The target is the flagellar secretion chaperone FliS from Paenibacillaceae.

Target sequence: MIKSPYQKYQQAQAQTASKPKLLIMLYDGAIRFVKAGIEGIEEKDYQKANNNLCKAQAIVHELISSLNFDFPIAHELIVIYEYMLHSLIEANIKKNVTLAEEVLVHLADLRETWVEASRMPEAASGV

Starting minibinder sequence: QRPLTYAERFFKKFGLLDEEEFEEDLKQPVDPELDNPNDLSNLFKEFMNSPAGPFIKRRLRRTYNKIFGLPDDDQ

In silico complex, binder last:
Amino acid sequence: MIKSPYQKYQQAQAQTASKPKLLIMLYDGAIRFVKAGIEGIEEKDYQKANNNLCKAQAIVHELISSLNFDFPIAHELIVIYEYMLHSLIEANIKKNVTLAEEVLVHLADLRETWVEASRMPEAASGV
Amino acid sequence: QRPLTYAERFFKKFGLLDEEEFEEDLKQPVDPELDNPNDLSNLFKEFMNSPAGPFIKRRLRRTYNKIFGLPDDDQ
Repeated sequence: MIKSPYQKYQQAQAQTASKPKLLIMLYDGAIRFVKAGIEGIEEKDYQKANNNLCKAQAIVHELISSLNFDFPIAHELIVIYEYMLHSLIEANIKKNVTLAEEVLVHLADLRETWVEASRMPEAASGV
Repeated sequence: QRPLTYAERFFKKFGLLDEEEFEEDLKQPVDPELDNPNDLSNLFKEFMNSPAGPFIKRRLRRTYNKIFGLPDDDQ
């Protein structure tokens, strides 16, 4: 009688006023791809590194493309996202694990920010 | 069974969804708000209109300072 992770995901969707699940899934995907890209570099499997780091770049491109600049937060996010995108590109070109690991730190920080924000009572009225 | 949402199709293509867990979700109707390609833009709008806005700005500033080698601007 163990709840599946998907049932927990479904329940969170129904109960929260925030709907961050697409955003969190994109971050989790990017983190997974950067980790796999690092593994590729360390194994000297450069097809694996290139394929995975390019997928991470594609996710960051999606995050950038989704920004709506009518909101002030987008102006701050674009700077961070473009830095991470450029760092992923450079990490792949130079096969530099340190650059990719720095992007992982930023992805994790941002992911936590969105998770913490989604737990705040944005619907304090109890809707 | 419902069709896959935009996010579900994207992550299935890259092998990021566990298909066994995915079968349970197919039994439930999809919320139309969850299958919106503009969902990220709507999410940011919701965050800015919530009490989380100042928290998010503070955390983004901290990440920015890390990236550019600036001292923490913690006030």

Every structure and every effect on binding described here is a computational prediction, not a measurement.

## Glycine at position 16

The first mutant has glycine in place of Leu16, a binder loop residue that rests against the target's Gly29, Arg32 and Phe33. Here the substitution lowers predicted binding, and the starting design remains the current lead. No reliable bound arrangement emerges. Glycine removes a nonpolar side chain and loosens the backbone, either of which could unsettle the loop.

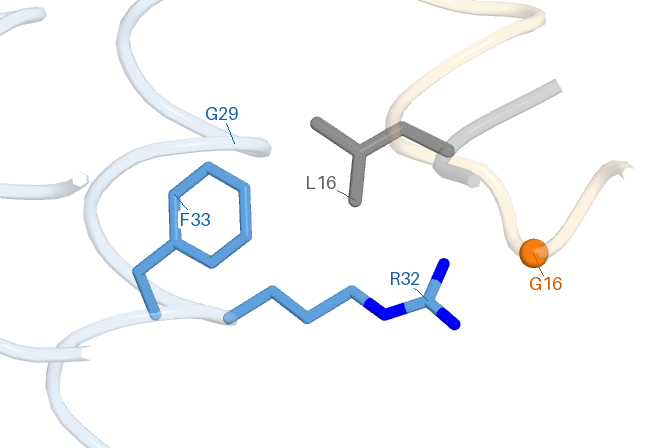
Glycine in place of Leu16, overlaid on the earlier pose near target Gly29, Arg32 and Phe33, with the old side chain gray, the new residue orange and target residues blue. Here and below, any dashes link polar atoms that lie close in one sampled model; only those that persist from model to model count as bonds in the text.

## Glutamate at position 22

Glutamate takes the place of Phe22, which lies in the binder's second helix without consistently touching FliS. The substitution appears to impair modelled binding and is dropped. The mutant cannot be placed with confidence, and lost contacts offer no explanation; perhaps a charge disturbs the binder's own packing.

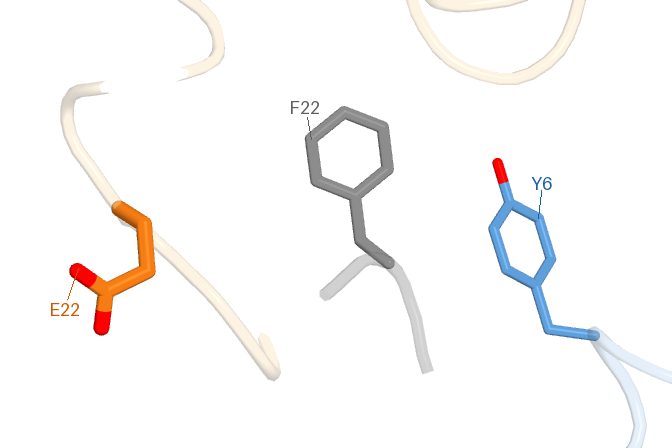
Glutamate in place of Phe22, overlaid on the earlier pose, with target Tyr6.

## Aspartate at position 34

This mutant carries aspartate in place of Leu34, a binder loop residue with no regular target partner. Predicted binding is level with the current lead, which stands. The aspartate only grazes the target's Gln13, suggesting that the position contributes little in this pose.

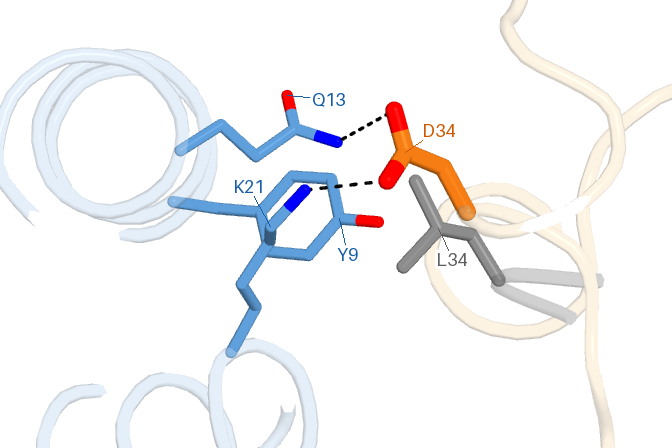
Aspartate in place of Leu34, with target Tyr9, Gln13 and Lys21.

## Methionine at position 47

Phe47, in the binder's third helix, lies against the target's Pro20, Trp114 and Ala117. On this prediction, methionine in its place would make binding about the same, so phenylalanine stays. Methionine keeps Trp114 and Ala117 but loses Pro20, while binder Lys57 reaches target Ile73. A long, flexible nonpolar chain seems an adequate stand-in for the ring.

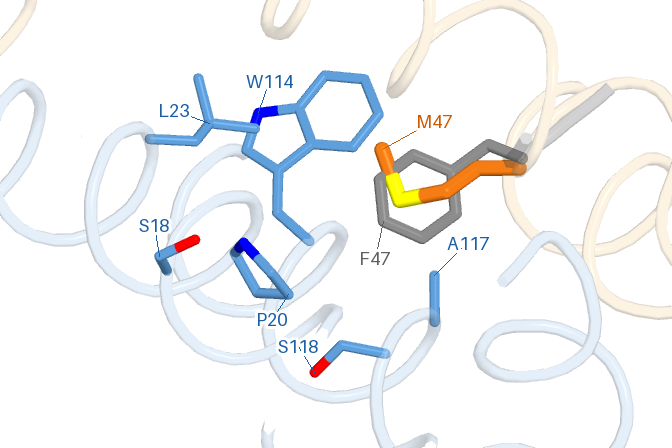
Methionine in place of Phe47, with target Pro20, Trp114 and Ala117.

## Valine at position 47

The change is valine in place of binder Phe47, the ring that meets target Pro20, Trp114 and Ala117. The computed effect is a looser hold, and valine is set aside. The pose is too uncertain to assign contacts, but this short, branched side chain probably lacks the reach of phenylalanine or methionine.

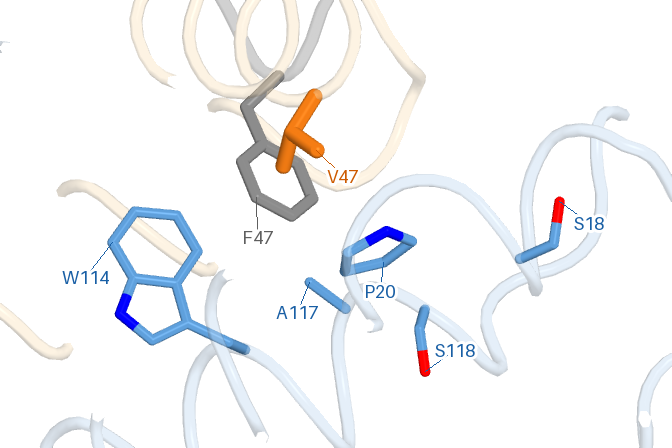
Valine in place of Phe47, with target Pro20, Trp114, Ala117 and Ser118.

## Glutamine at 21 and valine at 52

Glutamine in place of Glu21, in the binder's second helix, accompanies valine in place of Ala52, in its fourth. Glu21 has no settled target contact, whereas Ala52 touches the target's Ala117 and Met120. One would expect this mutant to bind more weakly than the current lead, and neither substitution is kept. No dependable pose is found. Valine may crowd a close approach between helices, although its effect cannot be separated from glutamine's.

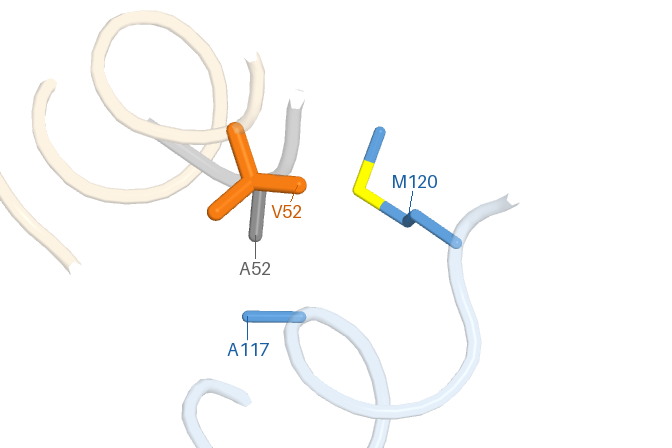
Valine in place of Ala52, with target Ala117 and Met120.

## Glutamine at 16 and tyrosine at 66

The binder receives glutamine in place of Leu16 and tyrosine in place of Lys66. The leucine meets target Gly29, Arg32 and Phe33; the lysine, in the fourth helix, forms a salt bridge with target Asp109. Here the pair lowers predicted binding and is discarded. The bound geometry is uncertain, and either a more polar loop or the loss of the charge pair could be responsible.

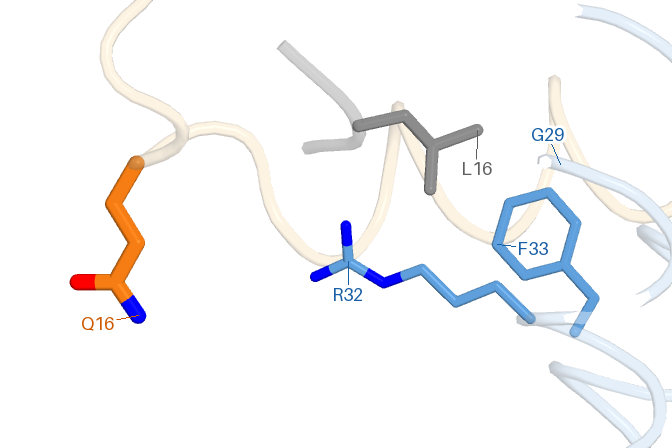
Glutamine in place of Leu16, overlaid on the earlier pose, with target Gly29, Arg32 and Phe33.

## Isoleucine at position 60

Leu60, in the binder's fourth helix, sits on a nonpolar patch formed by target Ile73, Leu77 and Ile80. Isoleucine in its place appears to improve modelled binding, and this mutant becomes the current lead.

Ile60 keeps Ile73 and Leu77 but not Ile80. Binder Phe44 shifts from target Leu23 and Leu77 to Asn68 and Ala74, and binder Asn49 meets target Phe71. Branching closer to the backbone may let the neighbouring helices settle more favorably while the patch stays nonpolar.

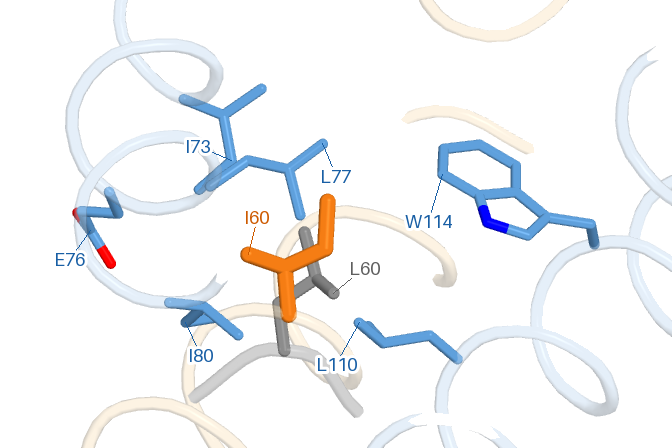
Isoleucine in place of Leu60, with target Ile73, Leu77 and Ile80.

## Leucine at position 22

Leucine stands in place of binder Phe22, which in the current lead now touches the target's Tyr6 and Gln7. Predicted binding is essentially flat, and phenylalanine is retained. Leucine makes no lasting target contact, and binder Lys13 loses its salt bridge to target Glu62. New contacts, including binder Phe11 with target Leu26, may compensate. Since glutamate fares worse, nonpolar character may matter more here than the ring itself.

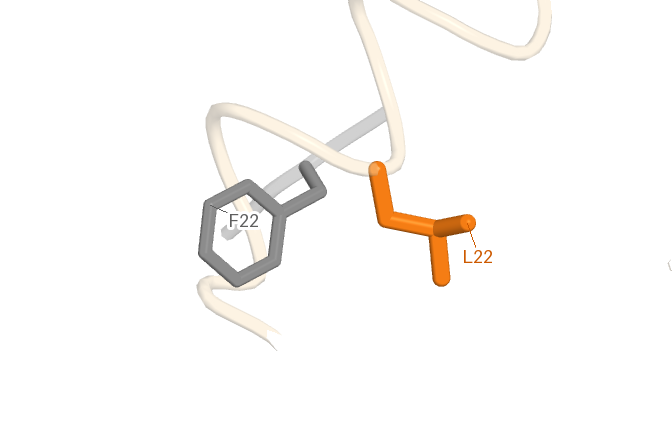
Leucine in place of Phe22, with the old binder overlaid on the new pose and no target residue close enough to draw.

## Threonine at position 47

The change is threonine in place of binder Phe47, now bordered by target Pro20, Trp114, Ala117 and Ser118. The predicted hold is looser, so the current lead stands. Threonine reaches only Trp114, though binder Thr63 gains target Leu110. Like valine, it is probably too short to fill this site.

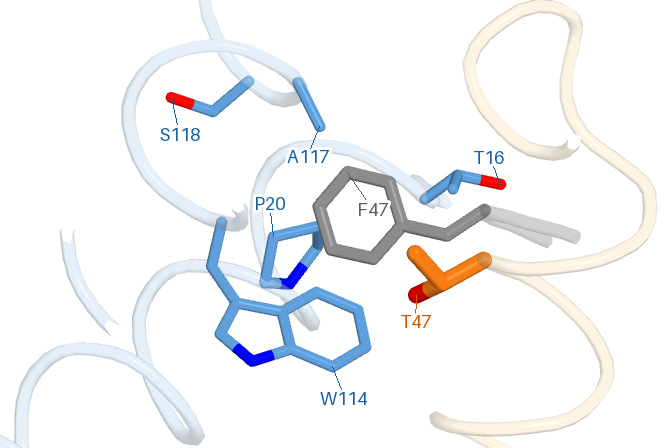
Threonine in place of Phe47, with target Pro20, Trp114, Ala117 and Ser118.

## Tyrosine at position 60

Tyrosine goes in place of binder Ile60, which touches target Ile73 and Leu77. One would expect this mutant to bind more weakly than the current lead, and isoleucine stays.

Tyrosine keeps both partners, adds target Leu110 and Trp114, and hydrogen-bonds to the latter. Elsewhere, however, binder Lys13 loses its salt bridge to target Glu62, and binder Tyr64 leaves target Glu76. Accommodating the bulky ring may cost more across the interface than it gains locally.

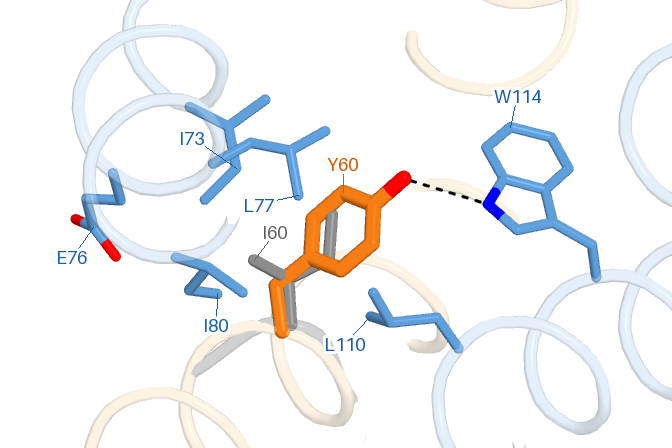
Tyrosine in place of Ile60, with target Ile73, Leu77, Leu110 and Trp114.

## Leucine at 10 and isoleucine at 11

The binder's first helix takes leucine in place of Phe10 and isoleucine in place of Phe11. Phe10 touches target Leu22 and Glu62, and Phe11 lies against target Pro5, Tyr6, Tyr9 and Met25. Here the substitutions raise predicted binding, and both enter the current lead.

Leu10 meets target Leu26 and Glu62, while Ile11 meets target Leu22, Met25 and Leu26. Binder Ala7 and Glu8 also reach Leu22. The smaller aliphatic chains may seat the helix better on this nonpolar surface, but neither can be credited alone.

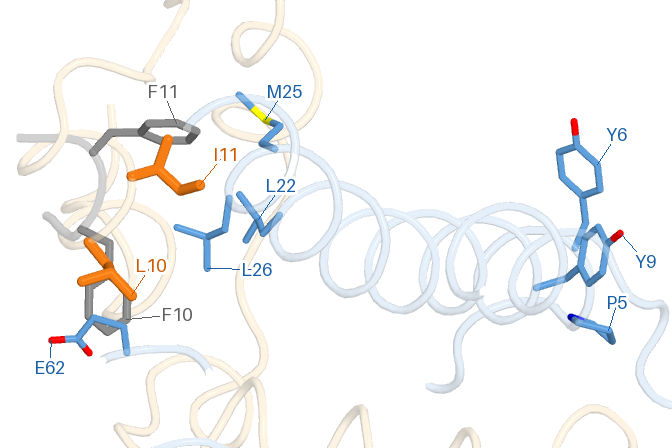
Leucine and isoleucine in place of Phe10 and Phe11, with target Tyr6, Tyr9, Leu22, Met25, Leu26 and Glu62.

## Lysine at position 41

Ser41, in the binder's third helix, touches target Ser66, and their backbones share a hydrogen bond. Lysine in its place appears to improve computed binding and is carried forward. Lys41 lies along target Ser66 and Leu67, suggesting that its long hydrocarbon stem supplies useful packing. Contacts also shift around the first helix, where binder Phe14 gains target Leu26 as binder Leu10 and Ile11 release it, so the benefit may not be wholly local.

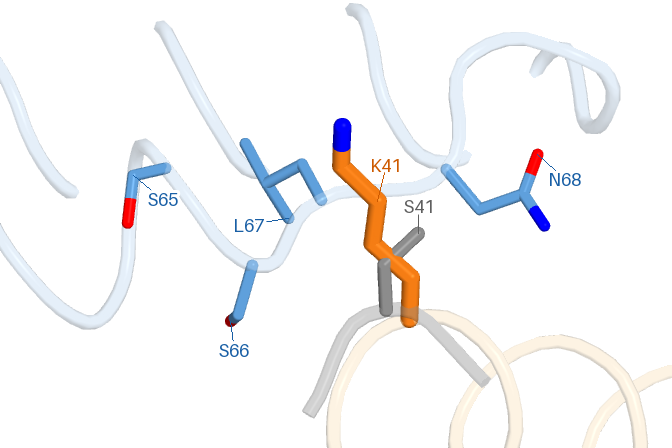
Lysine in place of Ser41, with target Ser65, Ser66, Leu67 and Asn68.

## Arginine at position 7

This mutant has arginine in place of Ala7, a first-helix binder residue touching target Leu22. Predicted binding is about level, and alanine remains. Arginine still meets Leu22, while binder Phe47 gains target Pro20 and binder Asp39 loses target Lys19. The site seems to have room for a long side chain, but the charge finds no partner.

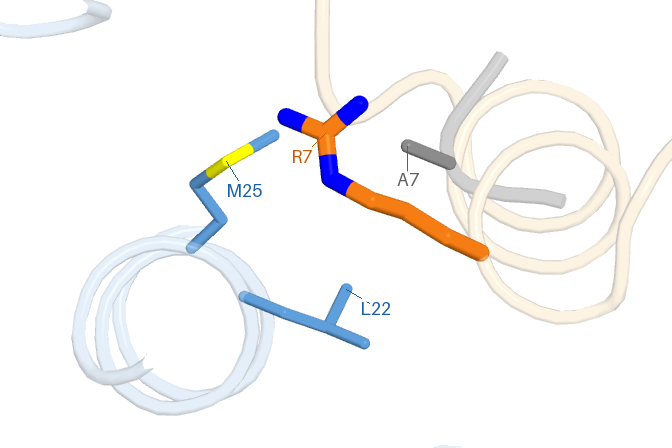
Arginine in place of Ala7, with target Leu22 and Met25.

## Alanine at position 16

The binder's Leu16 now rests on target Met25 and Leu26. On this prediction, alanine in its place would make binding weaker, so leucine is kept. Alanine has no persistent target contact, and neighbouring Leu17 also lets go of Met25. Together with the glycine and glutamine-containing mutants, this suggests that the loop needs a sizeable nonpolar anchor.

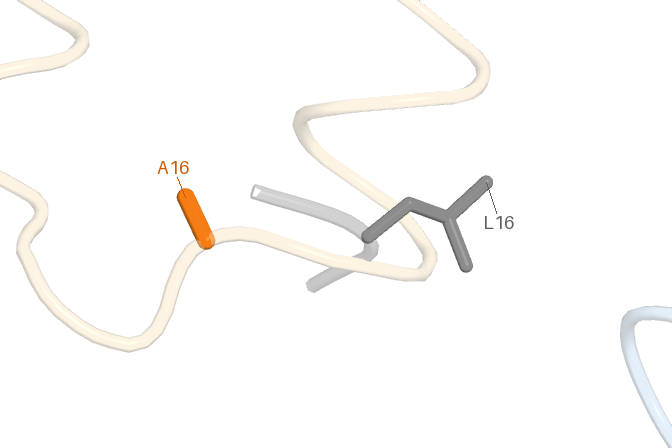
Alanine in place of Leu16, with the old binder overlaid on the new pose and no target residue near enough to show.

## Glutamate at position 27

The change is glutamate in place of Lys27, a second-helix binder residue with no steady partner on FliS. The predicted hold is far looser, and the mutant is rejected. Glutamate likewise stays clear of the target. Binder Arg59 loses a salt bridge to target Glu116 and binder Lys66 gains target His106, but these shifts hardly explain so large a drop. Reversing the charge may strain an already acidic stretch of the binder.

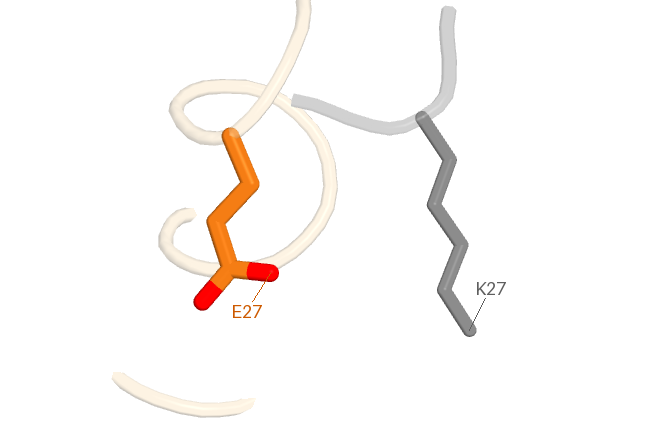
Glutamate in place of Lys27, with the old binder overlaid on the new pose and no target residue within drawing range.

## Methionine at position 39

Methionine takes the place of Asp39, which touches target Lys19 from the binder's third helix. One would expect this mutant to bind more tightly, and it becomes the current lead.

Met39 keeps Lys19 and extends to target Leu22, which binder Ala7, Leu10 and Leu40 no longer touch. Binder Glu33 meanwhile forms a salt bridge with Lys19. Methionine plausibly covers the leucine and the lysine's nonpolar stem, leaving glutamate to pair with the charged tip.

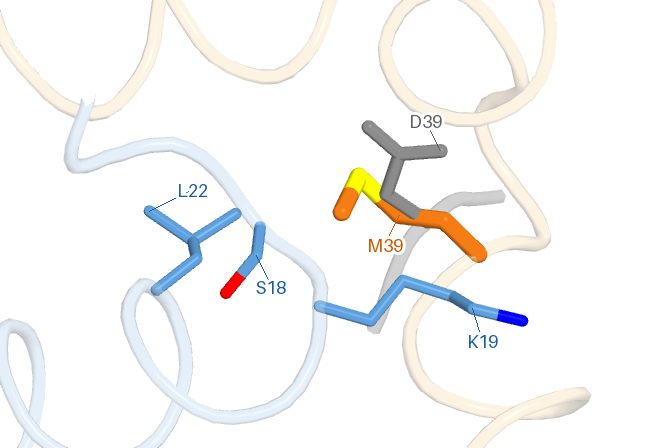
Methionine in place of Asp39, with target Ser18, Lys19 and Leu22.

## Valine at position 67

Ile67, in the binder's fourth helix, contacts target Ile80, Tyr83 and His106. Here valine in its place keeps predicted binding roughly steady and is not adopted. The shorter chain loses Ile80 but holds the other partners. Binder Thr63 gains target Leu110, and binder Asp25 hydrogen-bonds to target Thr16, perhaps offsetting the loss.

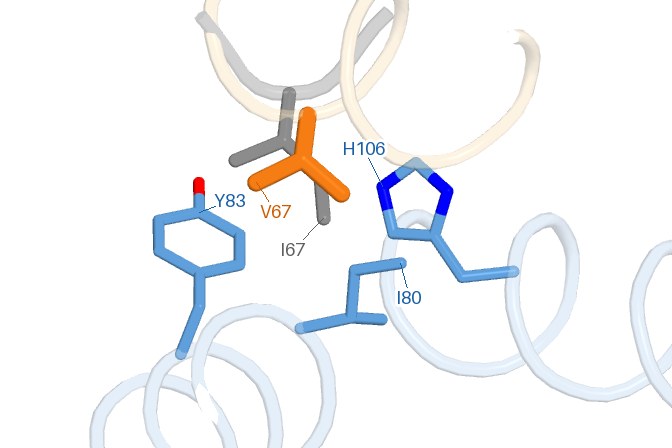
Valine in place of Ile67, with target Ile80, Tyr83 and His106.

## Asparagine at position 28

Gln28, in a binder loop, only brushes target Gln15. Asparagine in its place appears to have little effect on modelled binding, and the current lead is unchanged. The shorter amide sits more fully against Gln15, but this peripheral contact seems to add little.

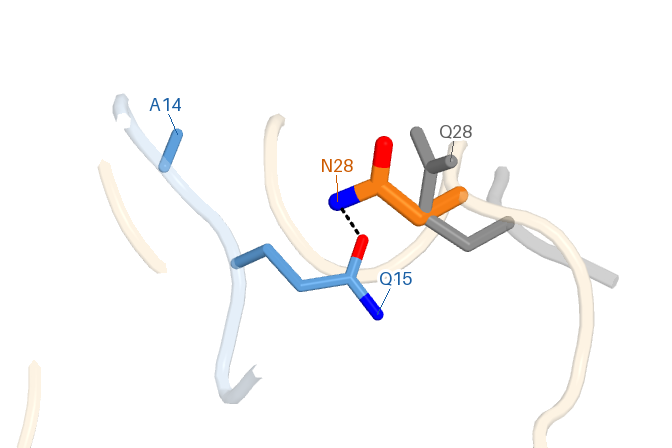
Asparagine in place of Gln28, with target Ala14 and Gln15.

## The resulting design

The best design overall is the Met39 mutant, which also carries Leu10, Ile11, Lys41 and Ile60. Its interface is confidently modelled, and its predicted binding is far better than that of the starting design.

Final sequence: QRPLTYAERLIKKFGLLDEEEFEEDLKQPVDPELDNPNMLKNLFKEFMNSPAGPFIKRRIRRTYNKIFGLPDDDQ

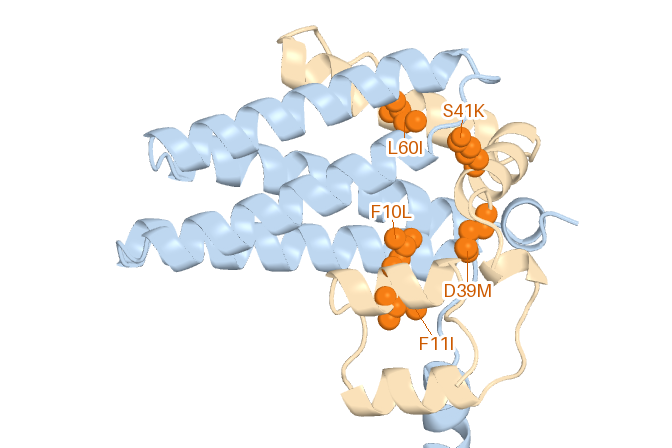
The whole final complex, with FliS pale blue, the binder pale orange and side chains that differ from the start as orange spheres.

## What FliS asks of a binder

The predictions favor nonpolar side chains sized to each site. Around the target's Leu22, Met25 and Leu26, they prefer leucine and isoleucine together at binder positions 10 and 11, leucine at 16 and methionine at 39. Target Trp114 and Ala117 are best served by phenylalanine or methionine at 47, target Ile73 and Leu77 by isoleucine at 60, and the stretch from target Ser66 to Asn68 by lysine at 41. Either isoleucine or valine suits position 67.

Binder Phe14, Phe44, Phe55, Ile56 and Tyr64 supply further modelled packing, though none is varied here. Salt bridges link binder Glu33 and Glu46 to target Lys19, binder Arg61 to target Glu76, and binder Lys66 to target Asp109.

On the binder, the predictions disfavor small residues at 16, short branched ones at 47, tyrosine at 60, and glutamate at 22 or especially 27, even though the latter makes no regular contact with FliS. Gln21 with Val52, and Gln16 with Tyr66, are disfavored as pairs.